Client: The target is a DUF4160 domain-containing protein from Pseudomonadota, with this sequence: MGTVLRIGGWRIMIYTNDHRPAHVHAVSPDGRAKILLNCPGGPIVAQEARGIDAPTLRHLMVAVDEHLQTLCQAWRTQHGDF

The starting binder is this antibody Fv: VH: QVQLQESGPGLVKPSETLSLTCTVSGFSVSDANLHWVRQAPGKGLEWLGVIFGDGGTNYNTPFTSRLTISVDTSKNQFSLKLSSVTAADTAVYYCARFTSALGSHWGQGTLVTVSS VL: EIVLTQSPDFQSVTPKEKVTITCRASQSVVASLHWYQQKPDQSPKLLIKHVSYLNSGIPSRFSGSGSGTDFTLTINSLEAEDAATYYCQQSQSYPLTFGQGTKLEIK

Computed backbone of the complex, before any changes:
Amino acid sequence: MGTVLRIGGWRIMIYTNDHRPAHVHAVSPDGRAKILLNCPGGPIVAQEARGIDAPTLRHLMVAVDEHLQTLCQAWRTQHGDF
Amino acid sequence: QVQLQESGPGLVKPSETLSLTCTVSGFSVSDANLHWVRQAPGKGLEWLGVIFGDGGTNYNTPFTSRLTISVDTSKNQFSLKLSSVTAADTAVYYCARFTSALGSHWGQGTLVTVSS
Amino acid sequence: EIVLTQSPDFQSVTPKEKVTITCRASQSVVASLHWYQQKPDQSPKLLIKHVSYLNSGIPSRFSGSGSGTDFTLTINSLEAEDAATYYCQQSQSYPLTFGQGTKLEIK
């Protein structure tokens, strides 16, 4: 379990026991979201979101999308297949 | 610099197979998820399917028995085959890379007419 | 399958006026709603991604809003070059789907 990226107060994480399809967890003290990456090129999908308002989720989605190549590589390094 | 370009026959006879190729430059087909979309004359956009950089595919439900999307990484191309065509398959066909950090890019489109 | 229903189908508009186009999804698309512009004889062009973020090079008179199932594209002071057909598109689930389109004409 590890933080791959920080976006403001949110940690973008890939867990060691996660399973395909490739995804990340966005976590803060107030909430969380699970974002499917659809590696290598998206489009990314918010699958779960709790404790996060719509403007913040949209901002996270754009930021995750901007780092998609890095996040897909981190997933591959940890888990092998998307 | 990123470009996608459709090519293939503009006329196909009913019951035959429509075959198109998208030639990609500015990125590797293996680093992207690539889509086919079509538009019948005067109509809206219809998503046909995607091929993922790893070779997996997902097809729109009406096309699952007739559509094949494939990739040729050595030529940096991906292709569409649609079997058993009818006049209803007459459309402009687009290849595209949808929204990502690398942007959204569409080919110019190619008209395919299915006519007896 | 997630159906996107746009309104209106067609609108004739005077330059400089504000235009609003709506897109309603049959189930939540969360933040995976995008807007495209298509001019005659051209391929679609991405305007707005993830509900409200302008794509690079898109004029600031375009804006997007909404959440869940109800979304809006706004053009704040229409210009003649904005005559086009506009589509919403969702990427929340396969199959990916487009709205039926909204054609804007200039009076």

Where does it sit?

Consultant: All structures and binding effects here are computed, and none is measured. H: and L: mark the binder's heavy and light chains, target residues have no prefix, and numbering is sequential along each chain.

The site joins a loop and strand, N38 to A46, with a helical stretch, A54 to Q69. H:N33 hydrogen-bonds to the backbone of N38 and G42, L:S91 rests on P43, and L:Q92 bonds to the backbone of A46. Along the helix, L:A31 and CDR-L2 gather around R58, L:H50 meets M61 and V62, and H:A101 lies against E66.

Client: Each round is compared with the best design so far, the reference. Round 1 is L:Q92->L, replacing the CDR-L3 glutamine that bonds to A46. Is this variant predicted to bind worse?

Consultant: Yes, far worse. No reliable bound arrangement emerges, so its contacts are unknown. A leucine side chain cannot hydrogen-bond, which suggests that the polar link to the target's strand matters.

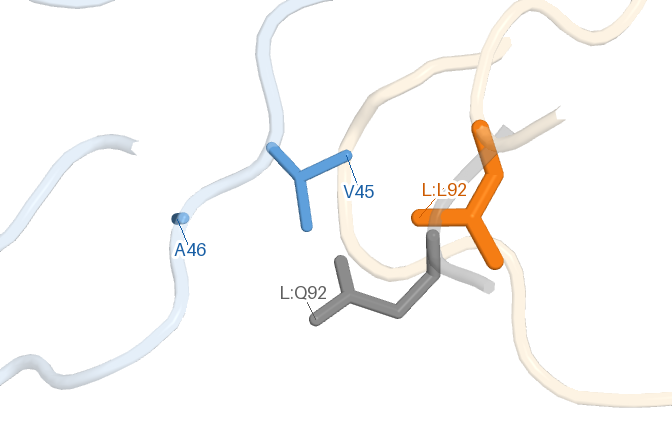
L:Q92->L beside V45 and A46, with the old side chain gray, the new one orange and target residues blue. Here and below, any dashes link polar atoms that lie close in one sampled model; the description keeps to bonds found in a majority of the models.

Client: Round 2 is L:Y53->T in CDR-L2. The tyrosine lies across R58, H59 and V62 and bonds to the backbone of H59. Would the target be expected to gain a stronger partner?

Consultant: No, a weaker one, and its placement is uncertain. Threonine is probably too short to cover the helix as the aromatic ring does.

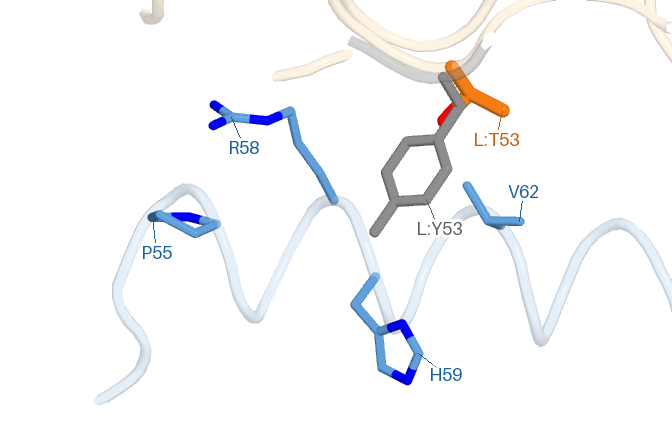
L:Y53->T with target residues P55, R58, H59 and V62.

Client: In round 3, would H:D31->R tighten or loosen the modelled grip? This CDR-H1 aspartate only grazes P40.

Consultant: Neither, likely. Arginine also just grazes P40, so the position seems too peripheral for a charge reversal to matter. The start remains the reference.

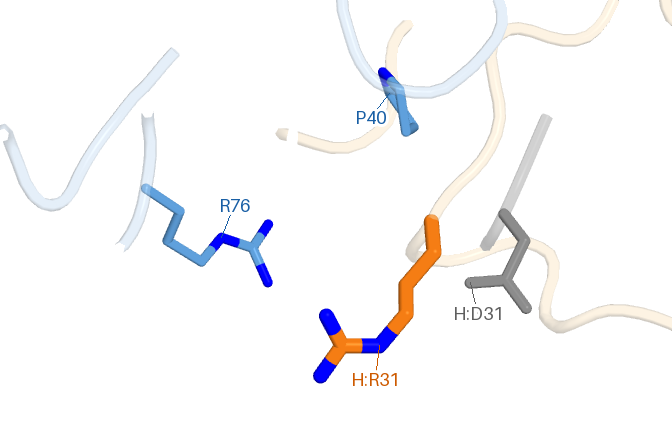
H:D31->R with target residues P40 and R76.

Client: Round 4 pairs H:F52->Y in CDR-H2 with H:T99->R in CDR-H3. The phenylalanine brushes C39, and the threonine has marginal contact with G41, P43 and D65. Describe the change in predicted affinity.

Consultant: Predicted affinity rises, and both mutations enter the reference. H:R99 forms a salt bridge with D65, while H:Y52 only skims N38 and C39. A long, positive side chain reaching the acid is the likelier explanation, but neither mutation is tested alone.

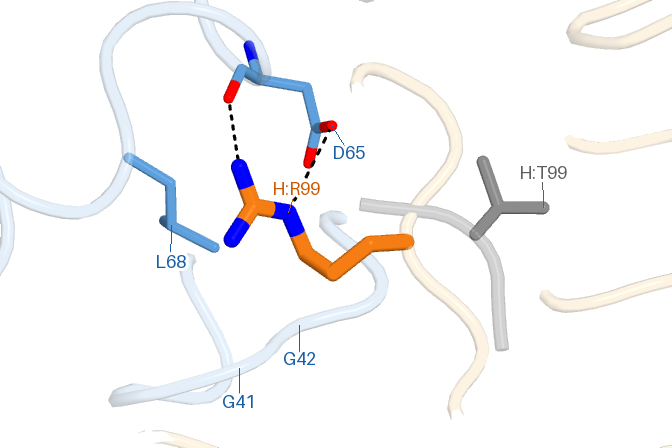
H:T99->R with target residues G41, G42, D65 and L68.

Client: Round 5 is L:S91->T, at the CDR-L3 serine resting on P43. What would you expect it to do to binding strength, if anything?

Consultant: Probably nothing. Threonine rests on P43 too, its extra methyl group apparently tolerated without benefit. The serine stays.

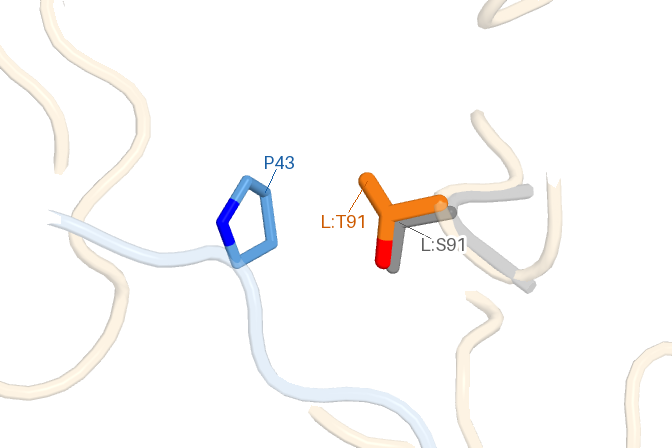
L:S91->T beside target residue P43.

Client: Round 6 combines L:A31->F and L:S32->T in CDR-L1. The alanine sits against R58, and the serine lightly touches I44 and M61. Is predicted binding worse than for the reference?

Consultant: Yes, much worse, with no dependable model of the complex. Both side chains grow, so crowding against the target is plausible, though the blame cannot be assigned to either one.

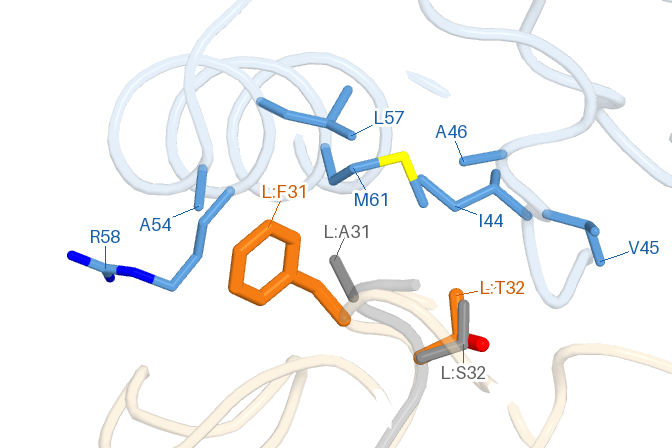
L:A31->F and L:S32->T with nearby target residues, including I44, L57, R58 and M61.

Client: Round 7 is H:G56->K, at a CDR-H2 glycine with no consistent target contact. Does the prediction give the target a stronger partner?

Consultant: Yes, a far stronger one, which becomes the reference. The lysine just reaches F82, and nearby H:Y52 now lies against N38 and hydrogen-bonds to it. Replacing a flexible glycine may settle the loop, but these modest contacts do not fully explain so large a gain.

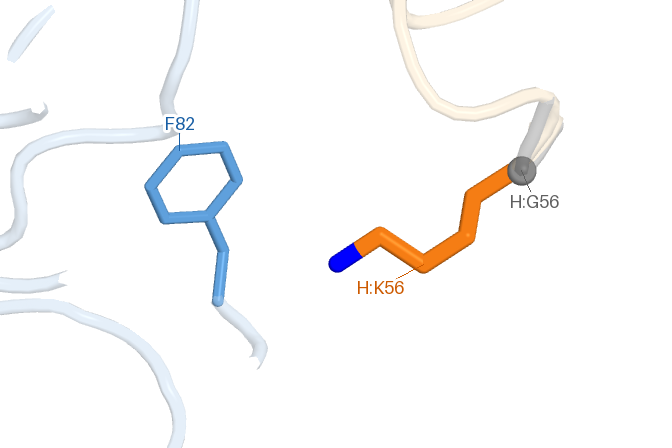
H:G56->K with target residue F82.

Client: Round 8 is H:D31->H, where the aspartate now skims P40 and G41. Would that tighten or loosen the predicted hold?

Consultant: Likely neither, so it is not kept. Histidine skims the same residues. Aspartate, arginine and histidine all fare alike here, as befits a position on the rim.

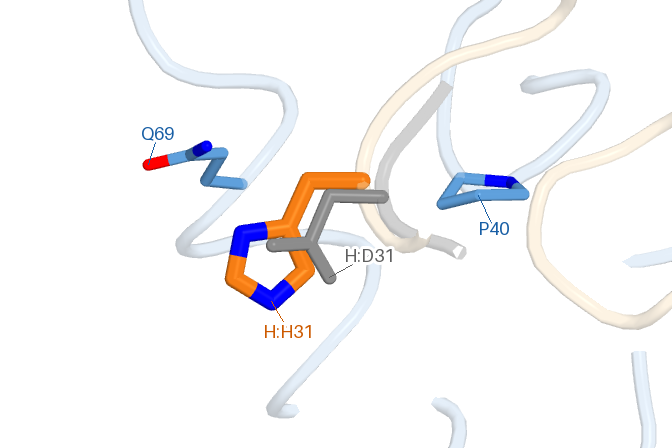
H:D31->H with target residues P40 and Q69.

Client: Round 9 is L:Y94->I, at a CDR-L3 tyrosine that makes no lasting contact with the target. How does predicted affinity change?

Consultant: It holds steady, and the reference stands. Isoleucine does not engage the target either. H:Y52 loses its bond and packing with N38 at no evident cost, which argues against those contacts explaining round 7.

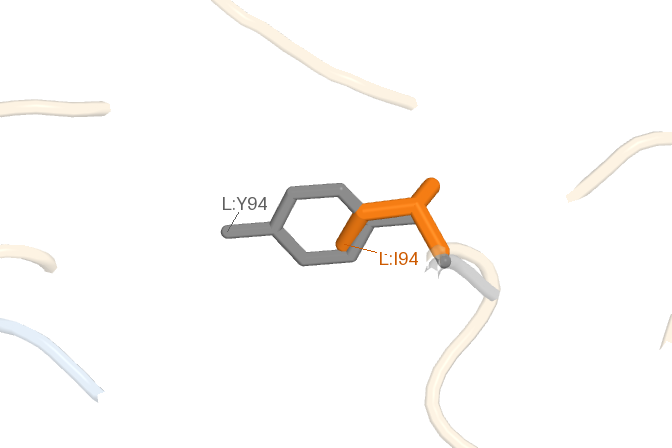
L:Y94->I, with no target residue near enough to be drawn.

Client: Round 10 is L:S32->P. The serine lightly touches I44, V45 and M61. What effect on binding do you expect?

Consultant: Probably a severe weakening. Proline keeps only a faint contact with I44, while L:V30 now meets L57 and L:A31 meets M61. Those added contacts do not explain the loss. Proline may distort CDR-L1, or the serine's small polar side chain may be needed here.

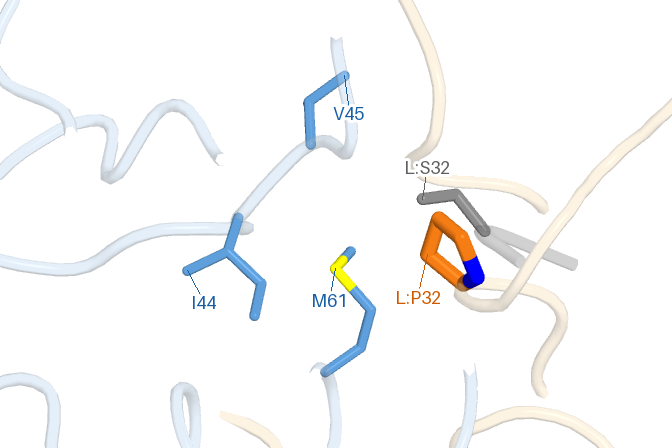
L:S32->P with target residues I44, V45 and M61.

Client: Round 11 joins H:N33->H in CDR-H1 with L:H50->M in CDR-L2. The asparagine bonds to the backbone of N38 and G42 and rests on G41, while L:H50 covers M61 and V62. Is this variant computed to bind worse?

Consultant: Yes, far worse. H:H33 keeps those backbone bonds, adds one to C39 and lies against N38, P40 and G41, but L:M50 retains only M61. Elsewhere, H:A101 gains contact with V62 and the H:L102 backbone bonds to D65, while H:Y52 lets go of N38 and H:S100 loses its bond to D65. Either mutation could be responsible, and a richer set of contacts at one position evidently need not mean a better design.

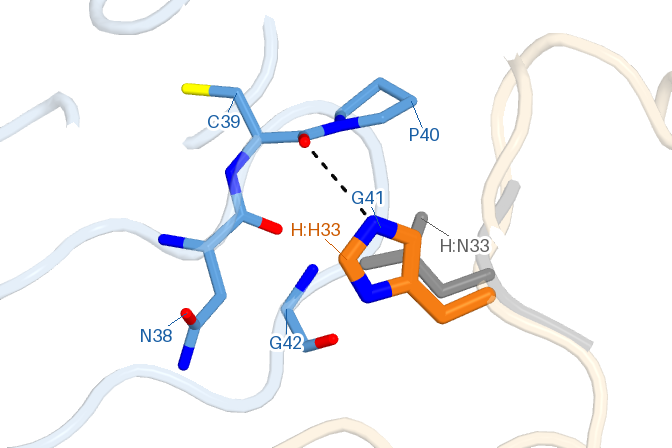
H:N33->H beside the target loop from N38 to G42.

Client: Round 12 applies L:Q92->L to the current reference, where the glutamine still bonds to the backbone of A46. Does that make a stronger predicted partner?

Consultant: No, a far weaker one, again without a trustworthy placement. The heavy-chain gains apparently cannot make up for losing this glutamine.

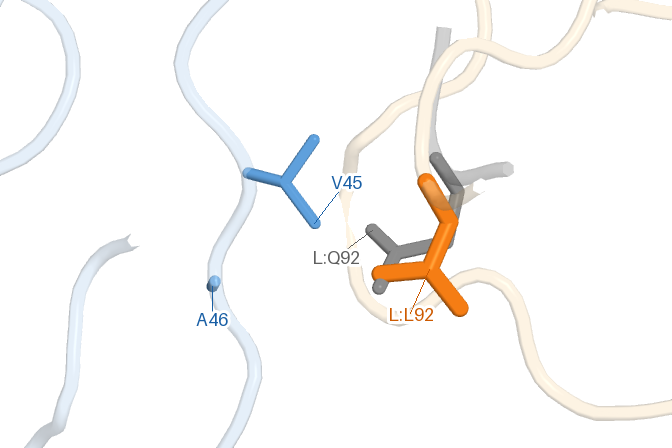
L:Q92->L with target residues V45 and A46.

Client: Round 13 is H:Y52->E, replacing the tyrosine that lies against N38 and bonds to it. Would the modelled grip tighten or loosen?

Consultant: Neither, likely. Glutamate has no stable target contact, while L:Y53 gains a hydrogen bond to H59. That might compensate, but together with round 9 the result suggests that the tyrosine's contact with N38 is dispensable. The reference keeps H:Y52.

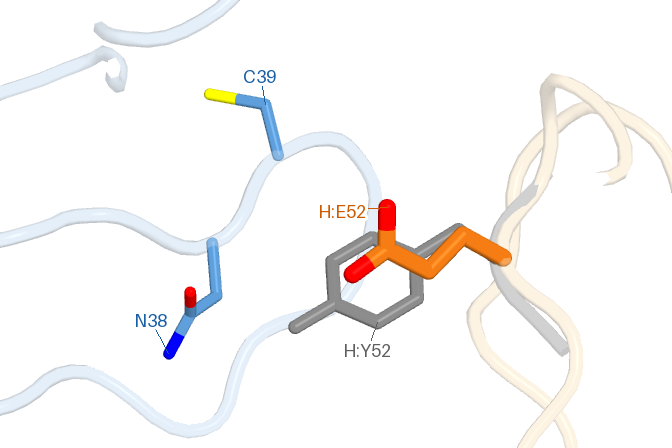
H:Y52->E with target residues N38 and C39.

Client: Round 14 is H:S100->Y, at the CDR-H3 serine that hydrogen-bonds to D65. Describe what happens to predicted affinity.

Consultant: It rises, and this variant becomes the reference. The tyrosine gives up the D65 bond and settles against P43, while L:H50 gains its own bond to D65. Aromatic rings pair well with proline, so the binder probably gains packing without leaving the acid short of partners.

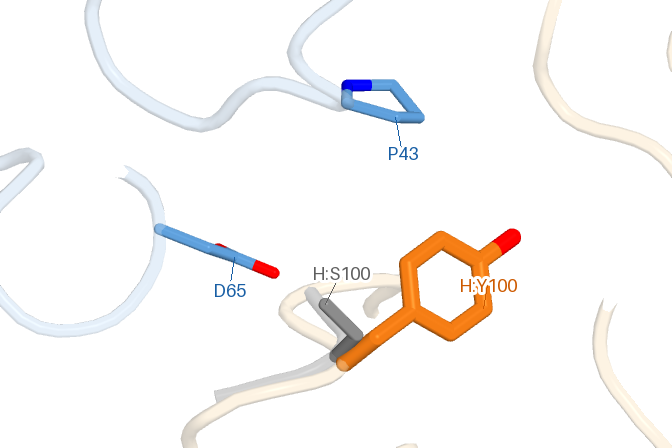
H:S100->Y with target residues P43 and D65.

Client: Round 15 combines H:Y100->R and L:S91->L, at two residues that both press on P43. What would you expect that to do to binding?

Consultant: Probably weaken it greatly. The variant cannot be placed with confidence. Arginine removes the aromatic ring, and leucine may overfill a space that accepts serine or threonine, but the two effects cannot be separated.

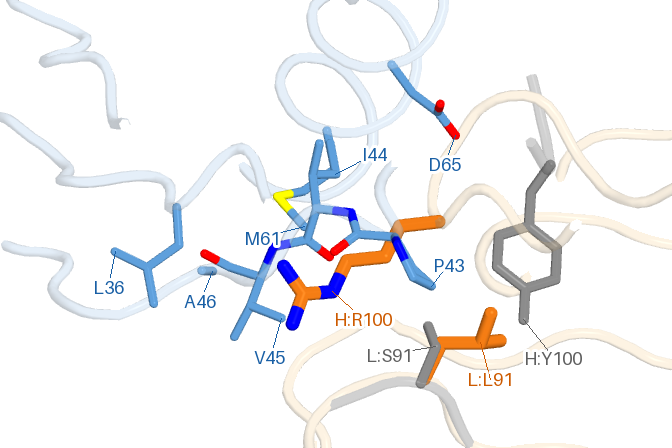
H:Y100->R and L:S91->L laid onto the reference's pose, with target residues including P43, I44, M61 and D65.

Client: Round 16 pairs H:V29->I in CDR-H1 with H:G53->S in CDR-H2. The valine has no regular target contact, and the glycine grazes P40. Is this variant predicted to bind worse?

Consultant: No, it is about equivalent, and neither mutation is kept. Isoleucine stays out of the interface and serine still only grazes P40. H:Y52 loses its packing against N38, again with little apparent consequence.

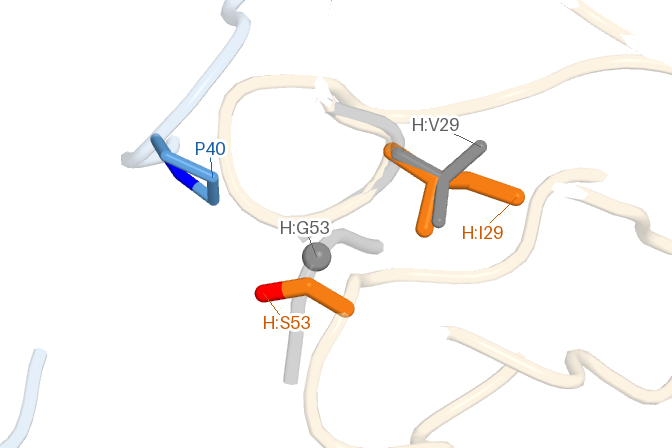
H:V29->I and H:G53->S with target residue P40.

Client: Which design ranks best overall?

Consultant: The round 14 variant, carrying H:F52->Y, H:G56->K, H:T99->R and H:S100->Y. It is predicted to bind far better than the start, with a confidently modelled interface. Its sequence is: VH: QVQLQESGPGLVKPSETLSLTCTVSGFSVSDANLHWVRQAPGKGLEWLGVIYGDGKTNYNTPFTSRLTISVDTSKNQFSLKLSSVTAADTAVYYCARFRYALGSHWGQGTLVTVSS VL: EIVLTQSPDFQSVTPKEKVTITCRASQSVVASLHWYQQKPDQSPKLLIKHVSYLNSGIPSRFSGSGSGTDFTLTINSLEAEDAATYYCQQSQSYPLTFGQGTKLEIK

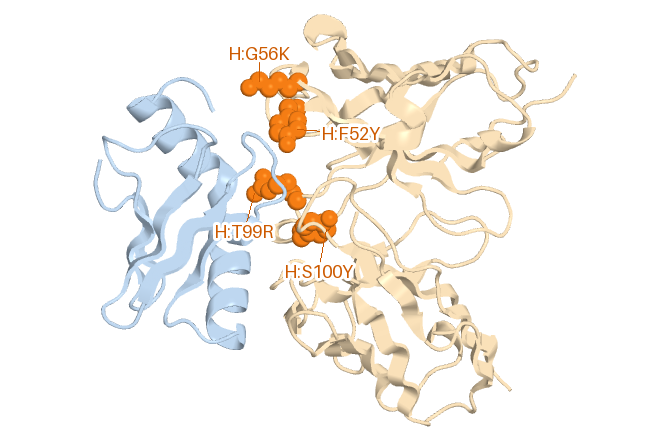
The whole final complex, with the target pale blue, the binder pale orange and side chains that differ from the start as orange spheres.

Client: What does this target want from a binder?

Consultant: Along the loop and strand, the predictions favor glutamine at L:92 to bond with the A46 backbone, an aromatic ring at H:100 against P43, and a small serine or threonine at L:91. The best design also keeps H:N33 bonded to the loop's backbone.

On the helix, they favor the broad ring of L:Y53 over R58, H59 and V62. D65 is served by the positive H:R99 and by L:H50, which also covers M61 and V62, although neither residue's contribution is isolated. Lysine is strongly favored over glycine at H:56, for unclear reasons, whereas H:31, H:52 and L:94 tolerate the substitutions tried.

The predictions argue against leucine at L:92, threonine at L:53 and proline at L:32. They also disfavor enlarging L:A31 and L:S32 together, combining H:N33->H with L:H50->M, and replacing the two residues on P43 with arginine and leucine.